# Nanobody variants against the Fibrobacter HicA toxin

Target, the HicA toxin from Fibrobacter: MQPYISNNKDIRDFVLNILKSKKWEIARHGKHVILRHIEEGANKIFSIPCTPSDSRAFSNFCRDYYRYVREFLIQSGKIQNSIA

Starting nanobody, numbered sequentially along the chain: EVQLLESGGGEVQPGGSLRLSCAASGFKFRLYILSWYRQAPGKQREWVSTIFPGGYTNYAESVKGRFTISRDNAKNTLYLQMSSLRAEDTAVYYCAAASPGVIENFEPPPSEMDYWGQGTLVTVKP

The predicted pose of the binder on its target:
């Protein structure tokens, strides 16, 4: 299966690695491509930058992704890495 | 061919500083989760720090405030700036890399790493 993800190769490769987990799915809504978290208790969608003009688009996407994943894992009790 | 090559280890007095480098090749460096681990004589390899794509960082409690992990995607190089070194920091330090994907632990265990360097020795004199 070869779904469209993004014209940006770095974003495309990053998302492909995420999809290997089977915890996320990709969908198209018109011209938009979304990444949906499908684990129990999840309710998150990311819009994938399909033709980004900003050179920081990859880094920003990754930062937002890991920020969300960390919060989800803390809220679900799977990690406790924020030790004071 | 994937290569991770650590450098910058050596002897240092307590309270001193060292900067470790890890030169990477053979994979798309900027996509990878990058970590430092260390192994003291007679002990298990322990996690030190991780830097994720996009710049998010995490540190072991024992090094927080003293060590700084960073990456230079243009140079395909991972760094560990070590300061306020103590005798218990004496160890062989390893860099490691894993492709992005499912992150179930923001302190990745060694088993989640795809690639490893050969290590560089840091000795903090008593």
């Amino acid at each position: 299966m070869q779904p469209y993800i993004s014209n940006n190769k770095d974003i495309r490769d990053f998302v492909l690695n995420i999809l290997k987990s089977k915890k996320w799915e990709i969908a198209r809504h018109g011209k938009h491509v979304i990444l949906r978290h499908i684990e129990e208790g999840a309710n998150k969608i990311f819009s994938i930058p399909c033709t980004p003009s900003d050179s920081r688009a990859f880094s920003n996407f990754c930062r937002d992704y890991y920020r969300y994943v960390r919060e989800f894992l803390i809220q679900s009790g799977k990690i406790q890495n924020s030790i004071a | 061919e994937v290569q991770l090559l650590e450098s910058g280890g050596g002897e240092v007095q307590p309270g001193g500083s060292l900067r470790l480098s890890c030169a990477a090749s053979g994979f798309k460096f900027r996509l990878y989760i990058l970590s430092w681990y260390r192994q003291a004589p007679g002990k298990q390899r322990e996690w030190v720090s991780t830097i994720f794509p996009g710049g998010y960082t995490n540190y072991a409690e024992s090094v927080k405030g003293r060590f700084t992990i960073s990456r230079d995607n243009a140079k395909n190089t991972l760094y560990l700036q070590m300061s306020s070194l103590r005798a218990e920091d004496t160890a062989v330090y390893y860099c490691a890399a894993a492709s992005p994907g499912v992150i179930e632990n923001f302190e990745p265990p060694p088993s989640e790493m795809d690639y490893w360097g050969q290590g560089t020795l840091v000795t903090v004199k008593p």

The structures and binding outcomes below are all predictions, with no measured affinities behind them.

1. Ser99Lys changed a binder CDR3 residue that only grazed target Asn17. Predicted binding was essentially unchanged, and the starting design remained the current lead. The lysine found no lasting partner on the target, so its charge probably had little to contribute.

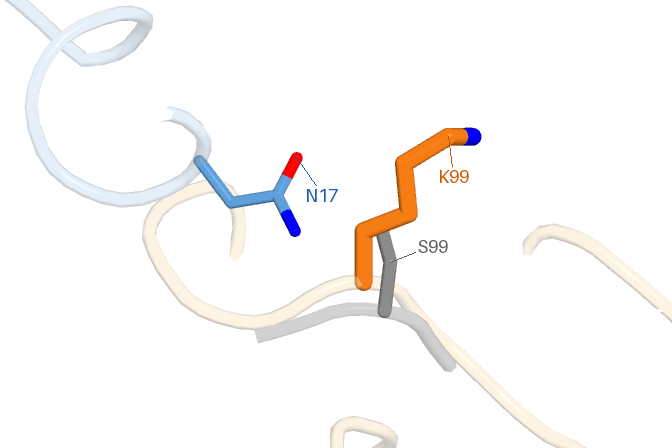
Ser99Lys beside target Asn17, with the old side chain in gray, the new one in orange and the target in blue. The close-ups each come from a single predicted structure, whose polar contacts are dashed; some don't hold up in repeat predictions, and the text doesn't count them.

2. Ser99Thr replaced the same serine at the fringe of target Asn17. The edit made no appreciable difference to predicted binding and was not kept. Threonine brushed Asn17 much as serine had, suggesting that its extra methyl group had nothing to fill.

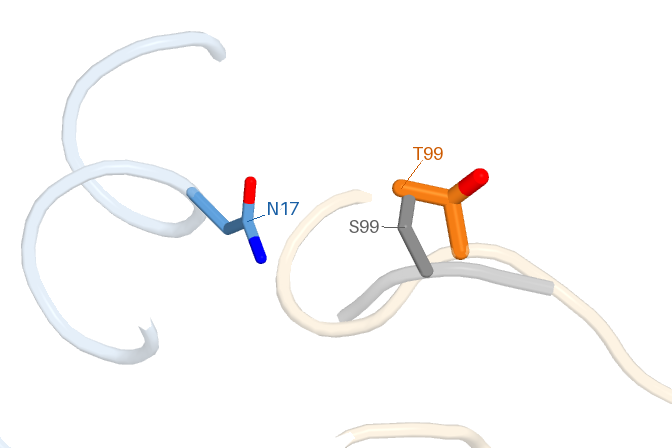
Ser99Thr beside target Asn17.

3. Gly54Asn added a side chain in CDR2, where the glycine lay in light contact with target Ser59, Cys62 and Arg63. Predicted binding was sharply reduced, and glycine stayed. The complex could not be modelled reliably, so no contacts were available to explain the loss.

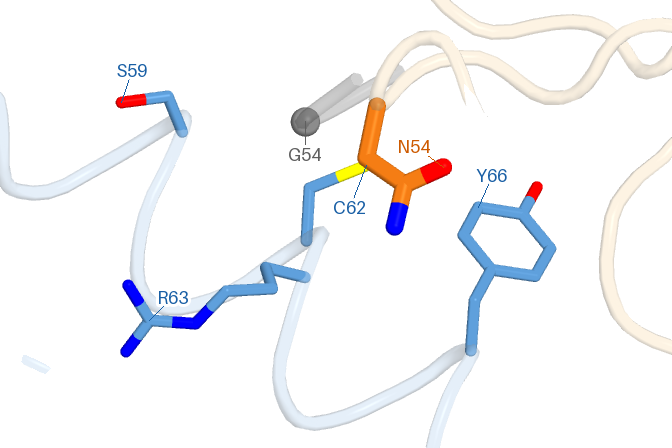
Gly54Asn with target Ser59, Cys62, Arg63 and Tyr66.

4. Gly54Glu placed an acid where the glycine skirted target Ser59, Cys62 and Arg63. This edit also greatly reduced predicted binding and was dropped. The glutamate lay against target Cys62, Arg63 and Tyr66 without forming a salt bridge. Binder Leu31 lost target Asp10 while CDR3 gained contacts with target Asn17 and Ser21, suggesting that the added bulk had shifted the binder.

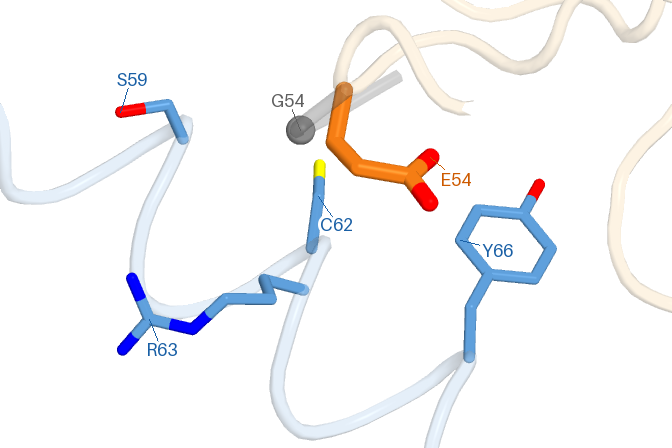
Gly54Glu with target Ser59, Cys62, Arg63 and Tyr66.

5. Leu31Phe enlarged a CDR1 residue that rested against target Asp10 and Phe58. Predicted binding was reduced, so leucine was retained. The ring reached target Asp13, Phe14 and Phe58, but binder Pro100 came away from target Asn17. Aromatic neighbours often suit a phenylalanine, yet here its size may have disturbed the adjoining contacts.

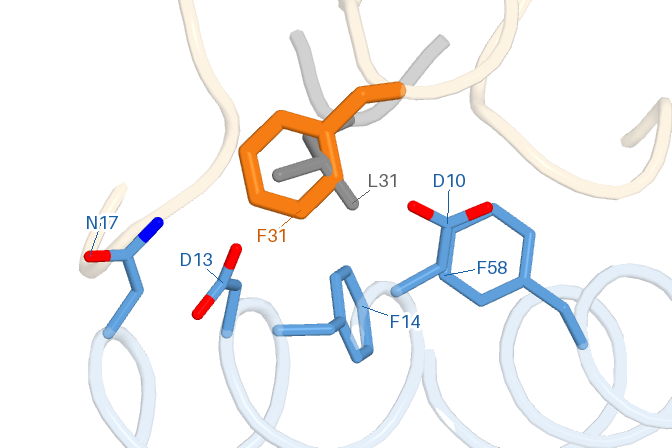
Leu31Phe among target Asp10, Asp13, Phe14, Asn17 and Phe58.

6. Arg30Ile removed a CDR1 arginine that formed a salt bridge with target Asp10 and leaned on Phe58. Predicted binding improved, and the variant became the current lead. Isoleucine touched both target residues, while binder Leu31 moved from target Asp10 to Asp13. A compact hydrophobic group beside Phe58 was apparently worth more than the salt bridge of a long, flexible side chain.

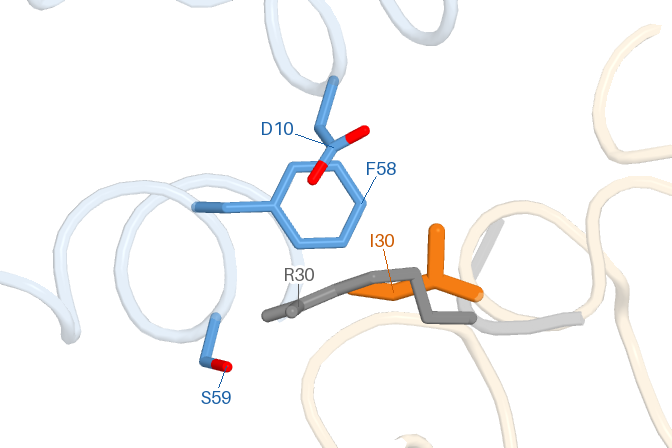
Arg30Ile with target Asp10, Phe58 and Ser59.

7. Leu31Arg put a charge in place of the leucine, which now contacted target Asp13, Phe14 and Phe58. A large reduction in predicted binding ruled the edit out. The arginine paired with target Asp10 but sat near the positive charge of target Lys9, and binder Lys28 lost its bridge to Asp13. Repulsion and disrupted neighbouring contacts probably outweighed the new ion pair.

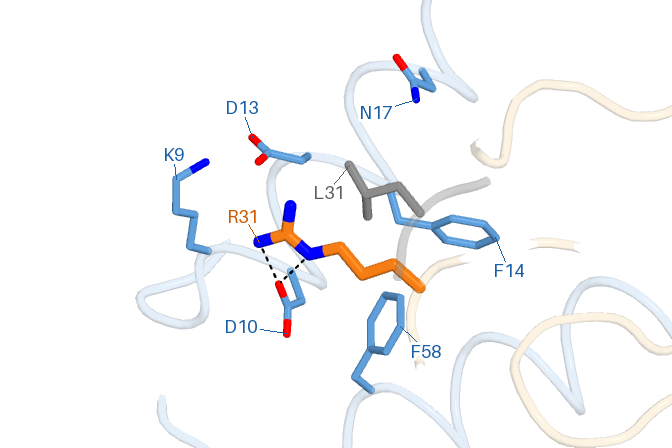
Leu31Arg among target Lys9, Asp10, Asp13, Phe14 and Phe58.

8. Leu31Trp exchanged the same leucine, set against target Asp13, Phe14 and Phe58, for the largest side chain. Predicted binding was strongly reduced, and the current lead stood. Tryptophan kept those contacts and reached target Asn17, but binder Pro100 lost Asn17 and binder Lys28 lost its bridge to Asp13. As with phenylalanine, the ring seemed to fit at its neighbours' expense.

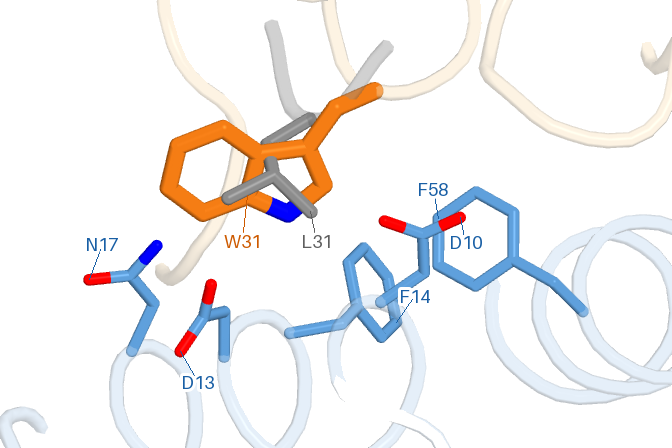
Leu31Trp among target Asp10, Asp13, Phe14, Asn17 and Phe58.

9. Tyr56Phe removed the hydroxyl from a CDR2 tyrosine that lay along target Arg70 and hydrogen-bonded to it. With predicted binding about the same, the edit was not adopted. The ring still met Arg70, which implied that the hydrogen bond had added little.

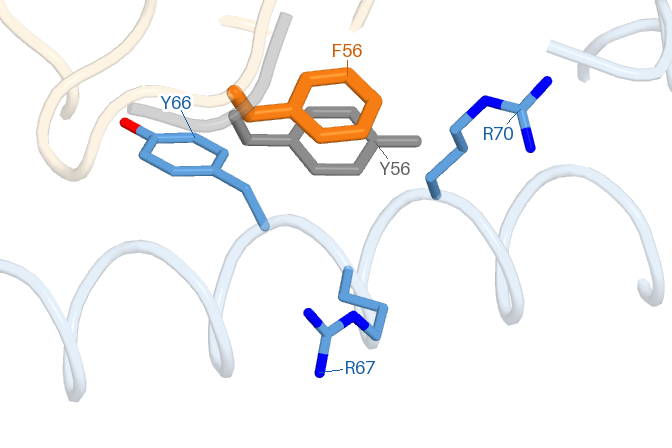
Tyr56Phe with target Tyr66, Arg67 and Arg70.

10. Ile30Trp enlarged the binder residue lying against target Asp10 and Phe58. Predicted binding was much reduced, and isoleucine stayed. Tryptophan retained both contacts and added a hydrogen bond to Asp10, but binder Lys28 lost its salt bridge to that aspartate, and binder Phe106 lost target Ile79. The indole may have displaced a more valuable interaction than it supplied.

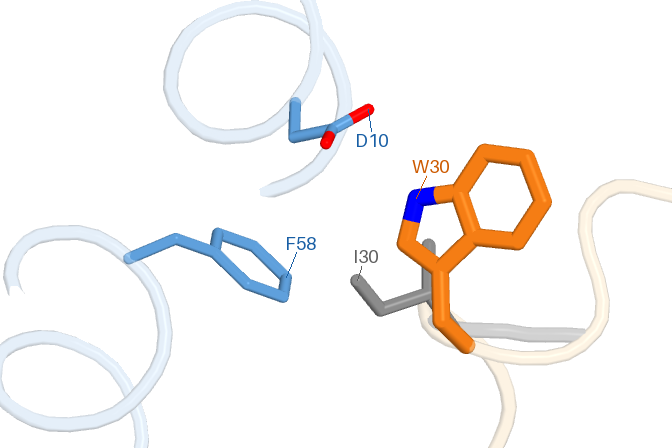
Ile30Trp with target Asp10 and Phe58.

11. Gly54Ser introduced a small side chain where the binder's glycine brushed target Ser59, Cys62 and Arg63. The edit reduced predicted binding severely and was discarded. Serine pressed against Cys62 and Arg63, while the adjacent binder Pro53 lost target Phe14 and Cys62. Taken with asparagine and glutamate, this suggested that the loop needed either glycine's small size or its backbone freedom.

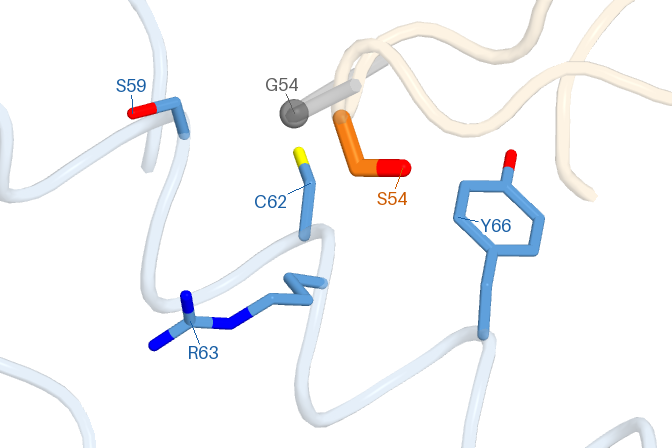
Gly54Ser with target Ser59, Cys62, Arg63 and Tyr66.

12. Lys28Glu reversed the charge of a CDR1 lysine that formed salt bridges with target Asp10 and Asp13 while lying near target Lys9. Predicted binding was greatly reduced, so lysine was kept. Glutamate paired with Lys9 but gave up the aspartate bridges and faced the like charge of Asp13. The acidic residues appeared to dominate this patch.

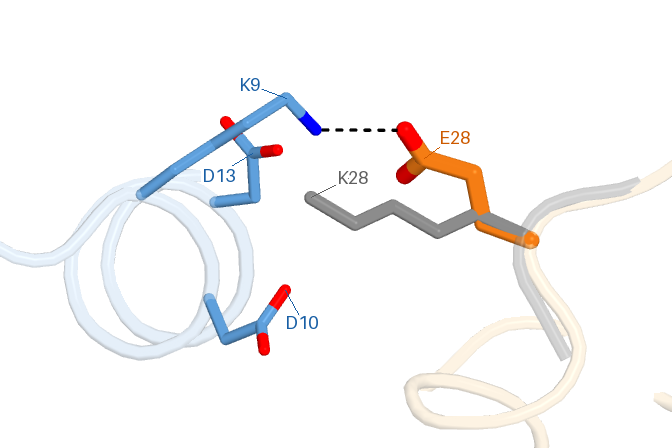
Lys28Glu with target Lys9, Asp10 and Asp13.

13. Pro53Met replaced a CDR2 proline nestled against target Phe14, Cys62 and Tyr66. The result was a steep reduction in predicted binding, and proline remained. Methionine additionally reached target Phe58, but binder Ile30, Leu31 and Phe106 lost target Asp10, Phe14 and Ile79, respectively. The longer chain probably intruded on CDR1, and the loop may also have missed proline's rigidity.

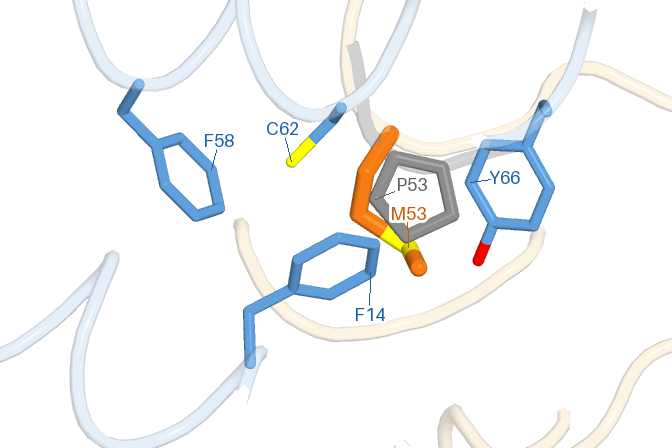
Pro53Met among target Phe14, Phe58, Cys62 and Tyr66.

14. Lys28Asp substituted a short acid for the lysine that bridged target Asp10 and Asp13 near Lys9. Predicted binding was again sharply reduced, and the edit was set aside. No dependable model of the complex emerged, although the result agreed with a preference for positive charge here.

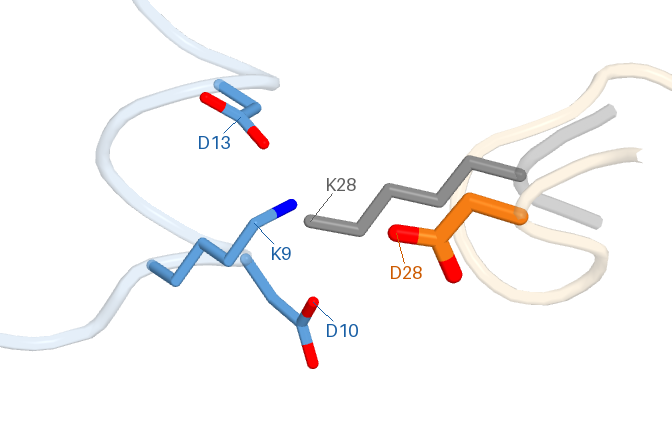
Lys28Asp with target Lys9, Asp10 and Asp13.

15. Leu31Ile moved the branch point of the side chain touching target Asp13, Phe14 and Phe58. This improved predicted binding, and the edit joined Arg30Ile in the current lead. Isoleucine kept the same partners, while binder Lys28 settled against target Asp10 and Asp13 and hydrogen-bonded to the backbone of target Lys9. Binder Phe106 lost target Ile79, but closer seating of CDR1 seemed to outweigh that.

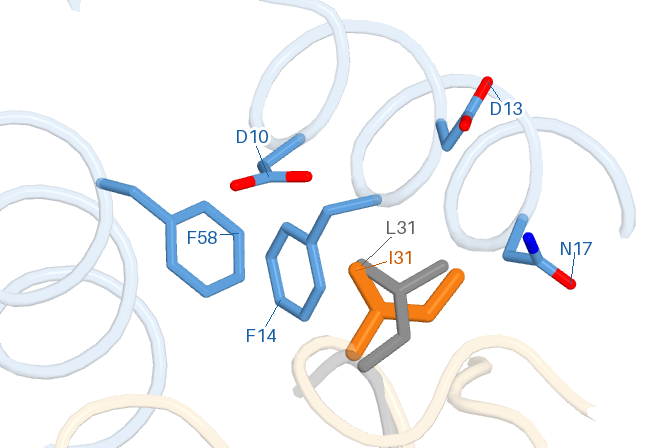
Leu31Ile among target Asp10, Asp13, Phe14, Asn17 and Phe58.

16. Glu107Leu altered a CDR3 residue with no persistent target contact. Predicted binding was effectively unchanged, and glutamate stayed. Leucine reached target Ile83, and binder Ile33, Tyr56 and Asn58 gained target Tyr66, Arg67 and Ala84, respectively, while binder Phe106 lost target Val69. The gains, partly at the target's chain end, may have been weak or offset by that loss.

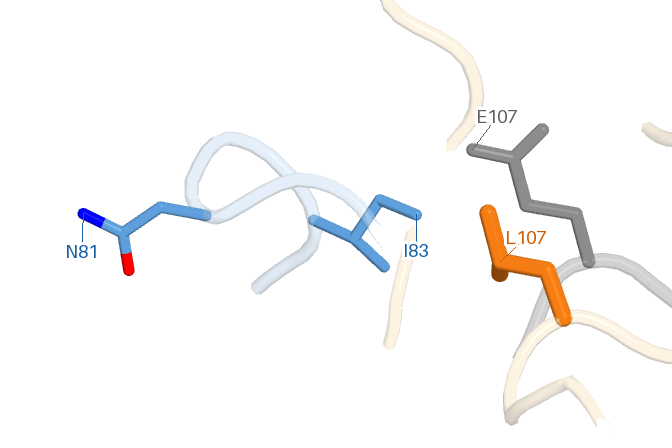
Glu107Leu with target Asn81 and Ile83.

17. Gly101Ala added a methyl group in CDR3, where glycine skimmed target Asn17, Ile18 and Tyr65. The trial left predicted binding about level and the current lead in place. Alanine made only glancing contact with target Asn17, Ile18, Lys20 and Ser21, so there was apparently room for it but little to gain.

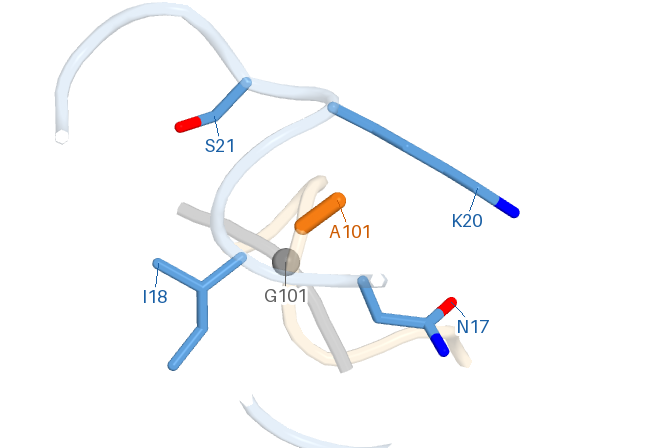
Gly101Ala with target Asn17, Ile18, Lys20 and Ser21.

18. Tyr56Val put a small branched residue in place of the tyrosine that contacted and hydrogen-bonded to target Arg70. Predicted binding improved, and the edit was carried forward. Valine lay against target Arg63 and Tyr66 instead, and binder Phe106 regained target Ile79. Since removing only the hydroxyl had been neutral, the benefit probably came from exchanging the ring for a compact group that fitted this adjacent surface.

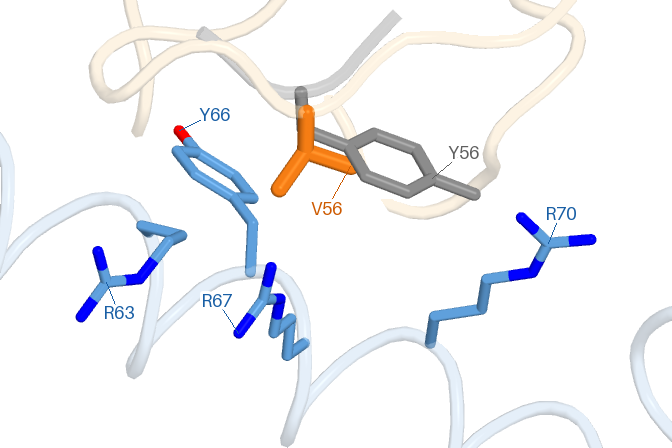
Tyr56Val with target Arg63, Tyr66, Arg67 and Arg70.

The best design overall combined Arg30Ile, Leu31Ile and Tyr56Val. Its predicted binding was greatly improved over the start, and its interface was modelled with confidence.

Final sequence: EVQLLESGGGEVQPGGSLRLSCAASGFKFIIYILSWYRQAPGKQREWVSTIFPGGVTNYAESVKGRFTISRDNAKNTLYLQMSSLRAEDTAVYYCAAASPGVIENFEPPPSEMDYWGQGTLVTVKP

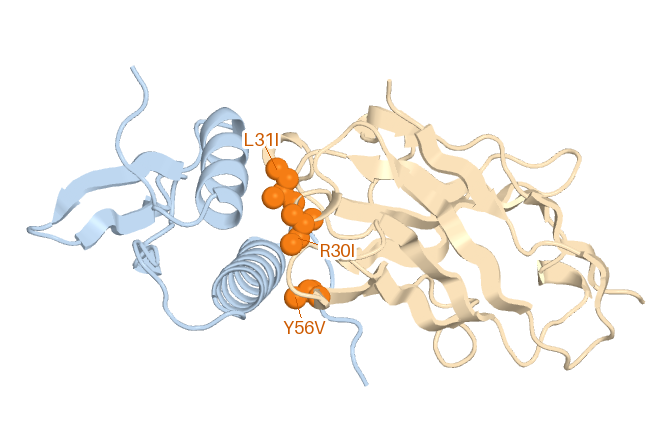
The final complex, with the target in pale blue, the binder in pale orange and the side chains that differ from the start as orange spheres.

The predictions favored a binder with a positive charge at position 28, facing target Asp10 and Asp13, and isoleucines at 30 and 31, covering the surface around target Phe14 and Phe58. In CDR2 they favored proline at 53, glycine at 54 and valine at 56, along target Cys62, Arg63 and Tyr66.

Other modelled contacts were never tested by an edit. Binder Phe52 met target Tyr66, binder Pro100 met target Phe14 and Asn17, and binder Glu104 paired with target Lys23. Binder Phe106 lay among target Tyr66, Val69, Arg70, Leu73 and Ile79.

The predictions disfavored acids at binder position 28, tryptophan at 30, aromatic residues or arginine at 31, methionine at 53 and every side chain tried at 54, and were indifferent to the edits at 99, 101 and 107. Overall, they favored compact hydrophobic side chains that left the salt bridges of binder Lys28 intact over larger ones that added contacts while displacing their neighbours.